Designing an antibody Fv against a BRCT domain-containing protein

The target is a BRCT domain-containing protein from a Flavobacteriaceae bacterium: MNTKESLQGKAIVISGVFEKYSRKELKAIIGEGGGKASSSISKNTSFILAGDKMGPNKKLKAEELNIEMIGEEEFIKKYI

The starting heavy (HC) and light (LC) variable domains, each numbered sequentially: VH: QVQLQESGPGLVAPSQSLSITCTVSGFTRRFYDDNWVRQPPGKGLEWLGMIILVTFIRYNSALKSRLSISKDNSKSQVFLKMNSLHTDDTARYYCARFLYYDKDYWGQGTTLTVSS VL: DIVLTQSPASLSASVGETVTITCRASGNISRRLAWYQQKQGKSPQLLVYYTSKLADGVPSRFSGSGSGTQYSLKINSLQPDDFGSYYCQHSNYRPVTFGGGTKLEIK

The two are predicted to dock like this:
């Protein structure tokens, strides 16, 4: 059974290069689902939508703040 | 249960415009891409374009000057418009709804013949 | 735009054989390649996405592989139900393209 979680109220940082959607499209998909795409990682970040070539500074900050990083495929399966 | 059904004019004269409507029923998923694909008789598949949400549209580069894709979510309908038809636009036209990675839904297709 | 060139254009094989169909892209598509099957008179059906991931319900005797510009679909232990046409497709955030197709006929 394919269960979709809600994006409502989620703060999501988009970082890197993606396979299915552009960053602009992913931002719009997140907004349509009730979430917010933000530009910087904070302790309020729900998770990072991480693509290829994610910058090392954002990776380090995500690890320091214990923020989950998920790829495009998992994001789509879980929320879309 | 999910059904996509294309509805179009069947026969159109050259230089005229095509309008095809895809009506979707039984579909409950929230996110998906709506696509148009055509197949000339005895030939392969040619992707025409897609619409993501109601705002992002991607077109086949060779055809984009003649194509317009739109949709009306309140009627569960997706629209394809193609201007300046040529006889080589004769094909079966499919609408398809993609659910990423695990499932696609396709209509049966509708045949367009472009002839004098 | 990316051009996808499939080979062979047609192929005959016996039940139980293993066949491989290839797809060459005119530029690097970074494994963003899908395979579709189309039976005579029917709509296309997705088999493989992102080079090697099987669509829901697709038997494991189908497998995809490749990287860069060169990709393949392998069908192990060919079954009568596998004949039809196969298309590769480049799928990403750019315009989508299909290969020219490969017709698989069972001897």

All structures and binding effects here are inferred by computation rather than observed in experiments.

1. HC Arg30Lys/LC Tyr93Glu, compared with the incumbent (the best design so far, here the start), is predicted to reduce affinity sharply. HC Arg30 only grazes target Glu32 and Gly33, whereas LC Tyr93, in CDR-L3, rests on target Tyr21 and Ser22 and forms a backbone-to-backbone hydrogen bond with target Lys20. The variant cannot be placed reliably. Trading that ring for a carboxylate seems the likelier cost, since the HC replacement keeps its charge.

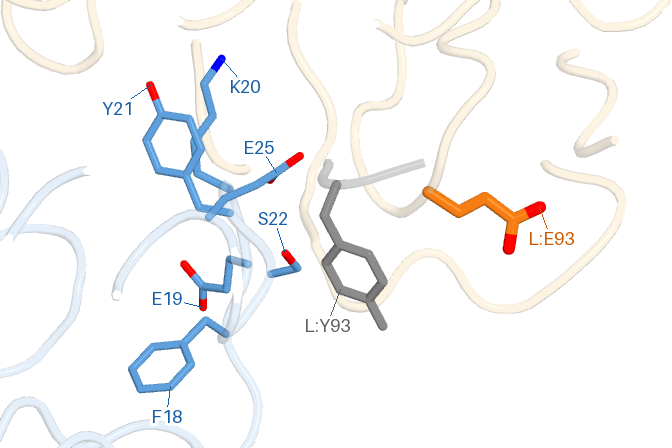
LC Tyr93Glu laid onto the incumbent's pose near target Lys20, Tyr21 and Ser22, with the old side chain gray, the new one orange and target residues blue. Each close-up shows one of several predicted models, with close polar atoms joined by dashes; the discussion ignores those that don't recur across predictions.

2. Relative to the incumbent, HC Tyr101Arg/LC Tyr93His gives a poorer predicted binder. HC Tyr101, in CDR-H3, lies against Glu73 and Ile76 on a target helix. Arginine could in principle pair with that glutamate, and histidine keeps a smaller ring in CDR-L3, but no dependable pose emerges to support either idea.

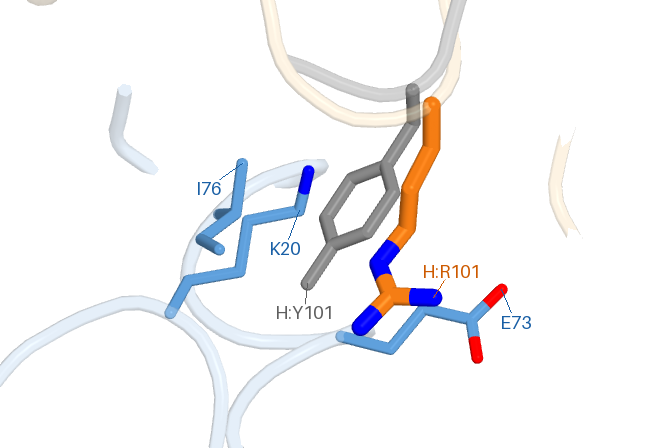
HC Tyr101Arg with target Lys20, Glu73 and Ile76.

3. For this binder, HC Arg29Lys/LC Asn92His is expected to hinder binding. HC Arg29, in CDR-H1, sits close to the like charge of target Lys4, and lysine would not relieve that repulsion. LC Asn92 merely brushes target Glu19 and Lys20. The variant's placement is uncertain, and these modest contacts do not explain the loss.

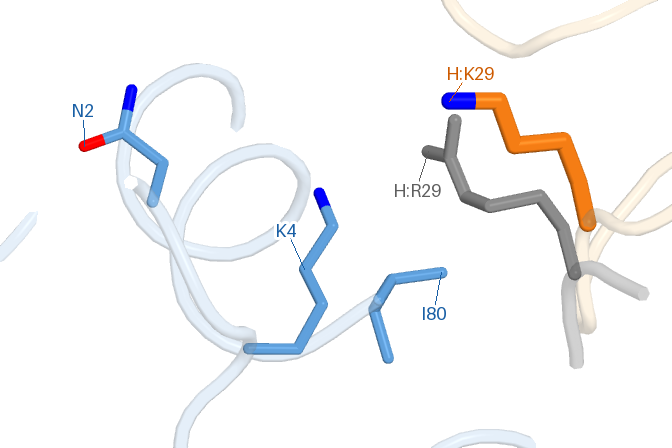
HC Arg29Lys with target Asn2, Lys4 and Ile80.

4. The predicted affinity of HC Arg29Tyr/Phe56Gln is greatly diminished versus the incumbent. Tyrosine removes the positive charge near target Lys4, but glutamine removes a CDR-H2 ring that covers Lys24, Glu25 and Ala28 on a target helix. No convincing complex forms. Even charged residues offer nonpolar stems for packing, and a flexible amide probably covers them less well.

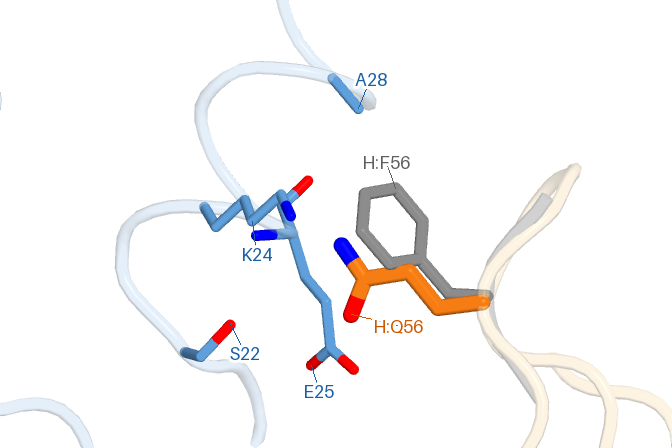
HC Phe56Gln laid onto the incumbent's pose beside target Lys24, Glu25 and Ala28.

5. The modelled interface of HC Leu53Phe/Phe56Met is likely much worse than the incumbent's. HC Leu53 nestles against target Ala28, Ile29 and Glu32, along the same helix that HC Phe56 covers. Both new residues are hydrophobic, yet the pose becomes unreliable. This suggests that shape matters here as well as hydrophobicity, although either replacement could be responsible.

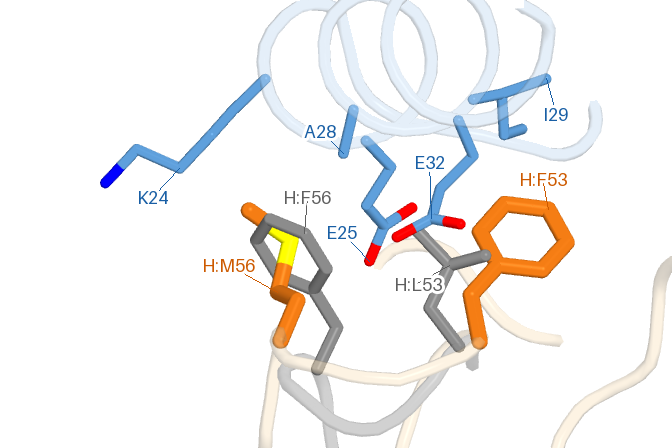
HC Leu53Phe/Phe56Met with target Lys24, Glu25, Ala28, Ile29 and Glu32.

6. The computed change in binding for HC Tyr101Asn/LC Lys53His is essentially none. HC Asn101 only skims target Ile76 and Lys77, giving up the tyrosine's packing. LC His53, in CDR-L2, loses the lysine's salt bridge to target Glu73, and the bridge from HC Asp33 to target Lys20 also disappears. The contacts do not explain why these losses are tolerated. The incumbent stays.

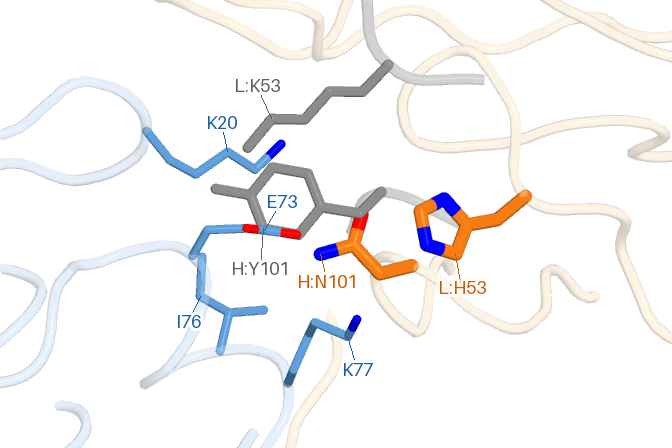
HC Tyr101Asn/LC Lys53His with target Glu73, Ile76 and Lys77.

7. HC Leu53Met/Tyr100Phe, compared with the incumbent, is predicted to reduce affinity. HC Tyr100, in CDR-H3, leans on target Lys20, Tyr21 and Ile76, and phenylalanine keeps the ring without its hydroxyl. Methionine substitutes a flexible chain for the branched leucine beside target Ala28 and Ile29. Conservative as both replacements are, the variant has no well-defined pose, and their effects cannot be separated.

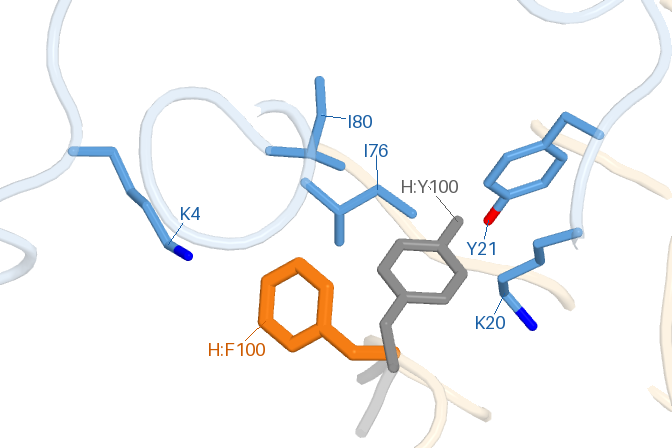
HC Tyr100Phe with target Lys20, Tyr21 and Ile76.

8. Relative to the incumbent, HC Asp33Ser/LC Asn92Glu makes a far poorer predicted binder. HC Asp33, in CDR-H1, forms a salt bridge with target Lys20 and both hydrogen-bonds to and packs against target Tyr21. Serine is shorter and uncharged, while the new LC glutamate could repel target Glu19. Either might account for the failure to settle on the target.

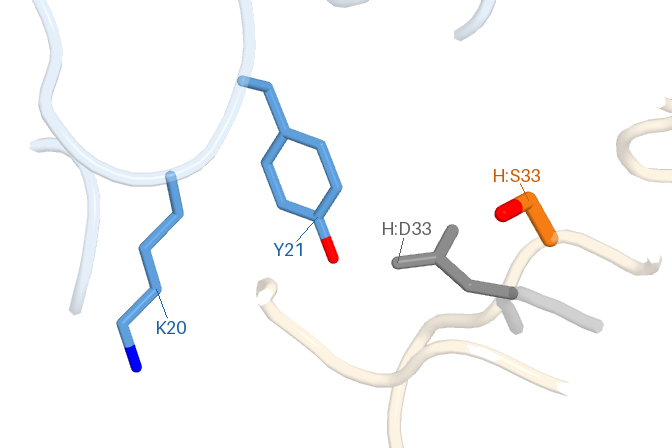
HC Asp33Ser with target Lys20 and Tyr21.

9. For this binder, HC Phe31Met/LC Ser91Thr is computed to be roughly binding-neutral. HC Met31, in CDR-H1, covers the same target residues as the phenylalanine: Ile29, Glu32 and Ile80. This largely nonpolar patch apparently accepts a flexible hydrophobic chain. In CDR-L3, LC Thr91 hydrogen-bonds to target Lys20, which the serine scarcely reaches. With no net gain, neither replacement is kept.

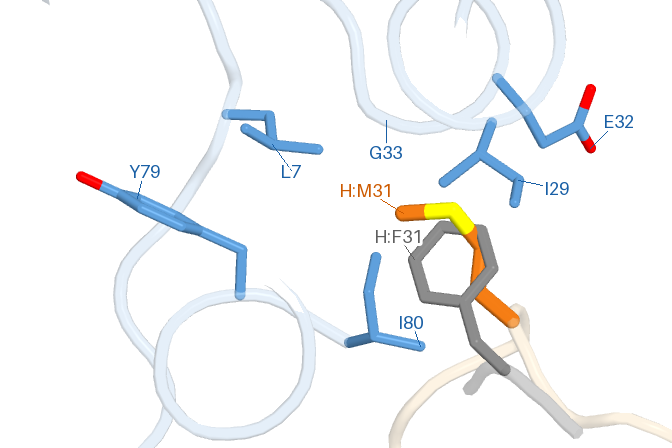
HC Phe31Met with target Ile29, Glu32 and Ile80.

10. The predicted affinity of HC Arg29Pro/Phe56Gln falls far below the incumbent's. Proline removes the charge near target Lys4 but also constrains the CDR-H1 backbone, and the complex cannot be modelled with confidence. Glutamine at HC 56 has now accompanied two different partners with the same result, which points to, without proving, a need for the ring on the target helix.

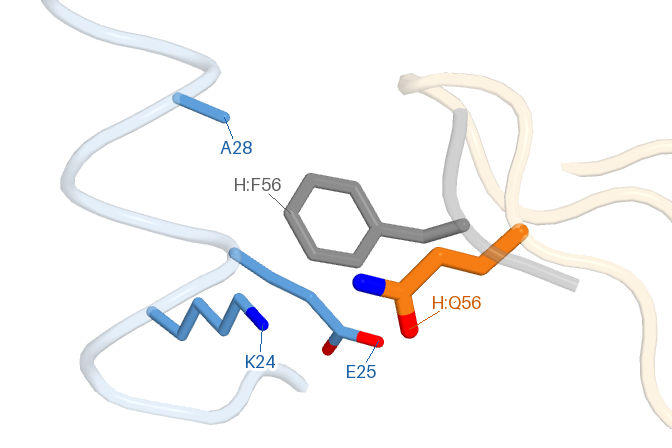
HC Phe56Gln with target Lys24, Glu25 and Ala28.

11. The modelled interface of HC Asp33Tyr/Tyr101Gly is likely far worse than the incumbent's. A bulky neutral ring replaces the carboxylate that engages target Lys20 and Tyr21, and glycine leaves no side chain to meet target Glu73 and Ile76. No credible pose results. Variant 6 tolerates the loss of the HC 101 ring, so suspicion falls more on HC 33, though glycine may also loosen CDR-H3.

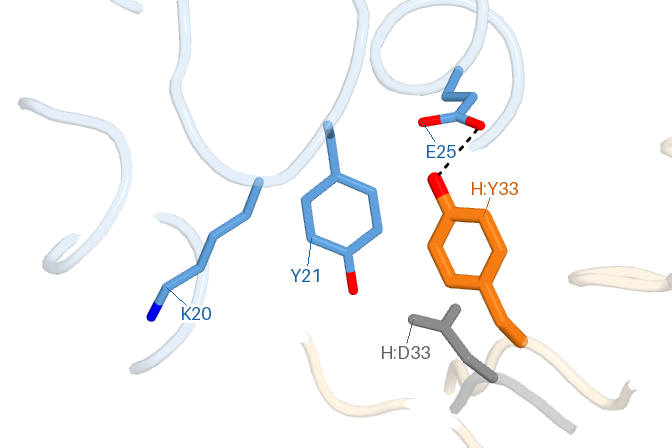
HC Asp33Tyr with target Lys20, Tyr21 and Glu25.

12. The computed change in binding for HC Asp33Glu/LC Asn92Met is a decrease. Glutamate keeps the charge facing target Lys20 but adds a methylene, and methionine puts a nonpolar chain near target Glu19 and Lys20. The binding geometry is left unresolved. Taken with variants 8 and 11, this suggests that aspartate's short reach matters, perhaps for its hydrogen bond to target Tyr21.

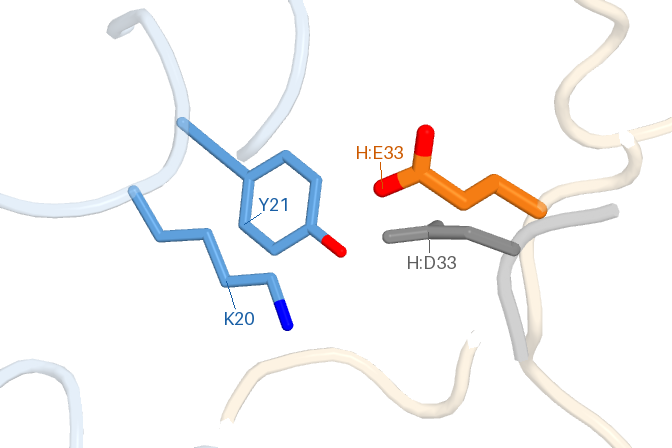
HC Asp33Glu with target Lys20 and Tyr21.

13. LC Tyr49Asn/Ser91Glu, compared with the incumbent, is predicted to enhance affinity. LC 49, a framework position, makes no lasting target contact before or after. LC Glu91 turns the serine's marginal contact with target Lys20 into a salt bridge, a plausible but unisolated source of the gain. Elsewhere, HC Arg29 gains a hydrogen bond to the backbone of target Ile80, and LC Arg32 now presses against target Lys20 despite their like charges. Both replacements pass into the new incumbent.

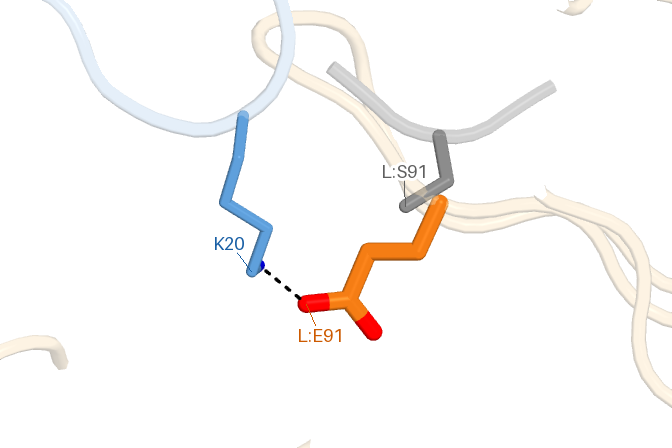
LC Ser91Glu with target Lys20.

14. Relative to the incumbent, HC Tyr100Gly/LC Pro95Ser makes a much better predicted binder. In the incumbent, HC Tyr100 hydrogen-bonds to and lies against target Lys20, while glycine hardly meets target Lys20 or Ile76. LC 95 has no persistent target contact in either form. HC Asp33 regains packing on target Tyr21, LC Arg32 leaves target Lys20, and LC Tyr93 loses its backbone hydrogen bond to that lysine. Removing the ring may ease crowding around the lysine, although replacing proline could also relax CDR-L3. This variant becomes the incumbent.

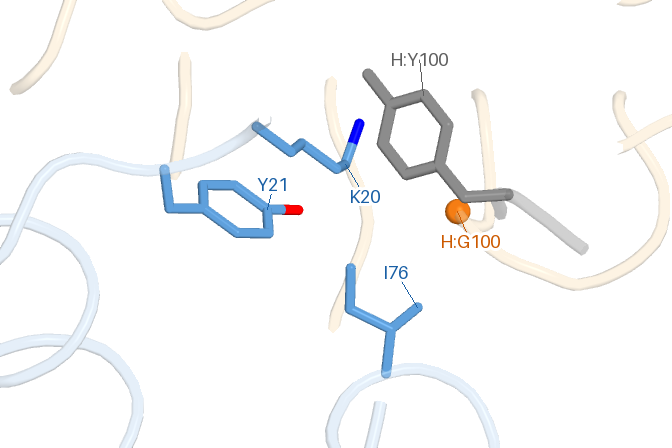
HC Tyr100Gly with target Lys20, Tyr21 and Ile76.

15. For this binder, HC Phe56Ala/LC Tyr50Arg is expected to hinder binding severely. Alanine offers only a methyl group in place of the ring covering target Lys24, Glu25 and Ala28. LC Tyr50, in CDR-L2, rests on target Glu73, and although arginine would complement that charge, no trustworthy pose is found. The result fits the earlier evidence for HC Phe56, though the LC replacement may contribute.

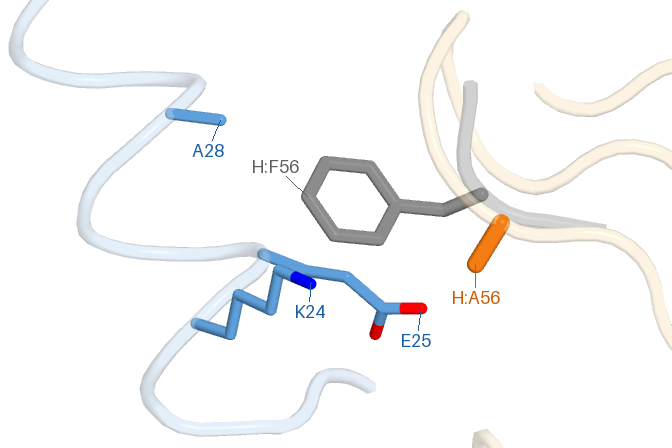
HC Phe56Ala with target Lys24, Glu25 and Ala28.

16. The predicted affinity of HC Arg30Gln/Phe31Trp is heavily diminished versus the incumbent. HC Phe31 now fits against target Leu7 as well as Ile29, Glu32 and Ile80, and the variant's pose is indeterminate. A patch that accepts methionine may lack room for tryptophan. However, both replacements of HC Arg30 accompany large predicted losses, so its faint contact with target Glu32 and Gly33 may understate its role.

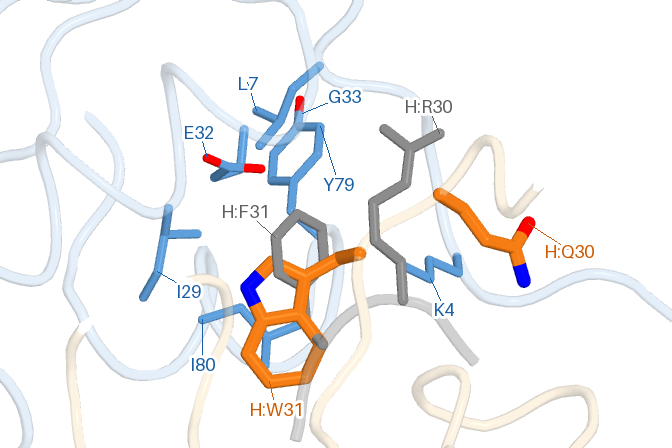
HC Arg30Gln/Phe31Trp with target Leu7, Ile29, Glu32, Gly33 and Ile80.

17. The modelled interface of LC Asn92His/Tyr93Lys is likely worse than the incumbent's. LC His92 gains a hydrogen bond to target Glu19. LC Lys93 keeps the backbone hydrogen bond that the tyrosine now makes to target Glu19 and adds packing on target Tyr21, while LC Tyr50 gains a hydrogen bond to target Glu73. However, HC Asp33 loses its salt bridge to target Lys20, and HC Arg29 no longer rests on target Lys4. These losses may outweigh the gains, although variant 6 tolerates losing the same bridge.

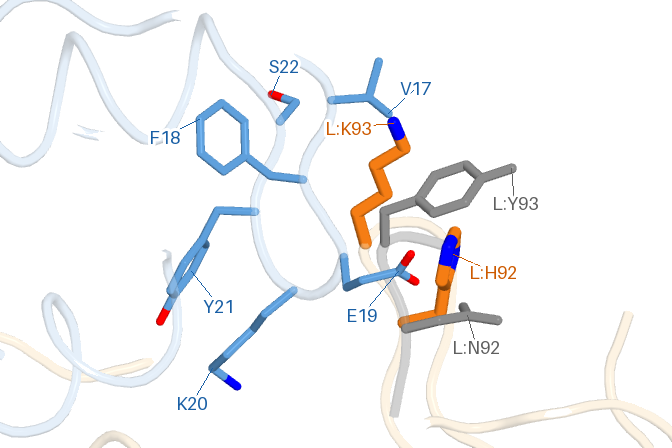
LC Asn92His/Tyr93Lys with target Glu19, Lys20 and Tyr21.

18. The computed change in binding for HC Gly100Tyr/LC Arg32Tyr is a decrease. The restored HC tyrosine again lies against target Lys20, Tyr21 and Ile76. LC Tyr32, in CDR-L1, packs on target Glu19 and Lys20 but cannot keep the arginine's salt bridge to Glu19. HC Asp33 loses its bridge to target Lys20, and LC Glu91 its packing there, while LC Tyr93 gains contact with target Tyr21. The added rings appear to gain packing at the expense of charge pairing, and the incumbent stays.

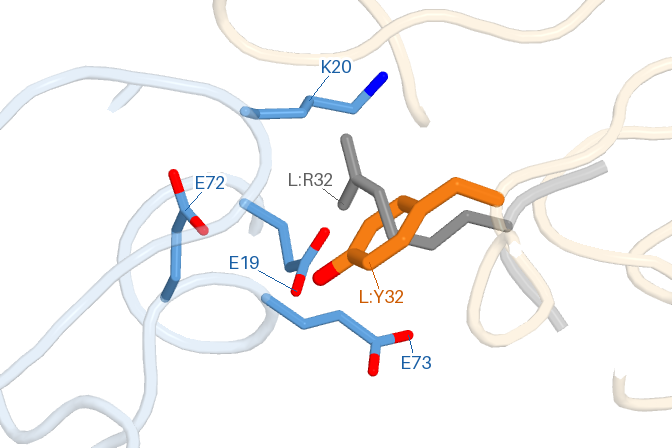
LC Arg32Tyr with target Glu19 and Lys20.

The best design overall is variant 14, which carries HC Tyr100Gly and LC Tyr49Asn/Ser91Glu/Pro95Ser. Its interface is modelled with confidence, and it is predicted to bind far better than the start.

Final sequence: VH: QVQLQESGPGLVAPSQSLSITCTVSGFTRRFYDDNWVRQPPGKGLEWLGMIILVTFIRYNSALKSRLSISKDNSKSQVFLKMNSLHTDDTARYYCARFLGYDKDYWGQGTTLTVSS VL: DIVLTQSPASLSASVGETVTITCRASGNISRRLAWYQQKQGKSPQLLVNYTSKLADGVPSRFSGSGSGTQYSLKINSLQPDDFGSYYCQHENYRSVTFGGGTKLEIK

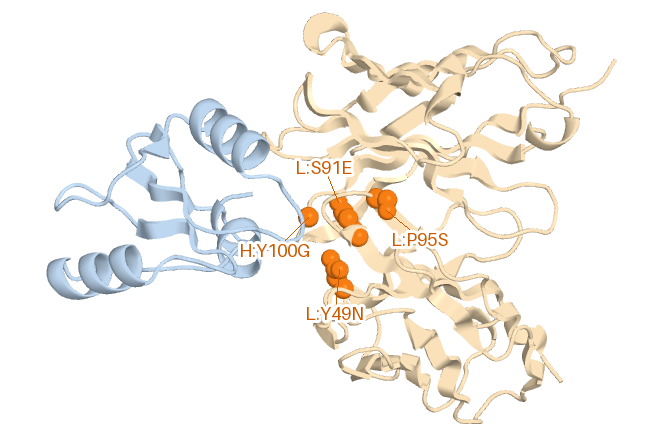
The whole final complex, with the target pale blue, the binder pale orange and side chains that differ from the start as orange spheres.

What does this target want from a binder? At its Glu19–Tyr21 loop, the predictions favor complementary charges with room to pair. HC Asp33 and LC Glu91 both bridge to target Lys20, HC Asp33 also hydrogen-bonds to target Tyr21, and LC Arg32 pairs with target Glu19. Glycine is favored at HC 100 beside them, and LC Tyr93 holds the loop through its backbone.

Along the target helix from Lys24 to Glu32, the predictions favor well-fitted hydrophobic side chains: phenylalanine at HC 56, leucine at HC 53, and phenylalanine at HC 31, where methionine is tolerated in the starting design. HC Ile52 packs on target Tyr21, and HC Arg58 pairs with target Glu25, though neither is varied. At the edges, HC Asp102 pairs with target Lys4, HC Arg29 reaches the backbone of target Ile80, and HC Tyr101 and LC Tyr50 rest on target Glu73, a region that seems more forgiving.

The predictions argue against replacing HC Phe56 or Asp33, even with similar residues, enlarging HC 31, altering HC Arg30 or LC Asn92 and Tyr93, or crowding target Lys20 with rings. Because every variant carries two replacements, each preference remains an inference.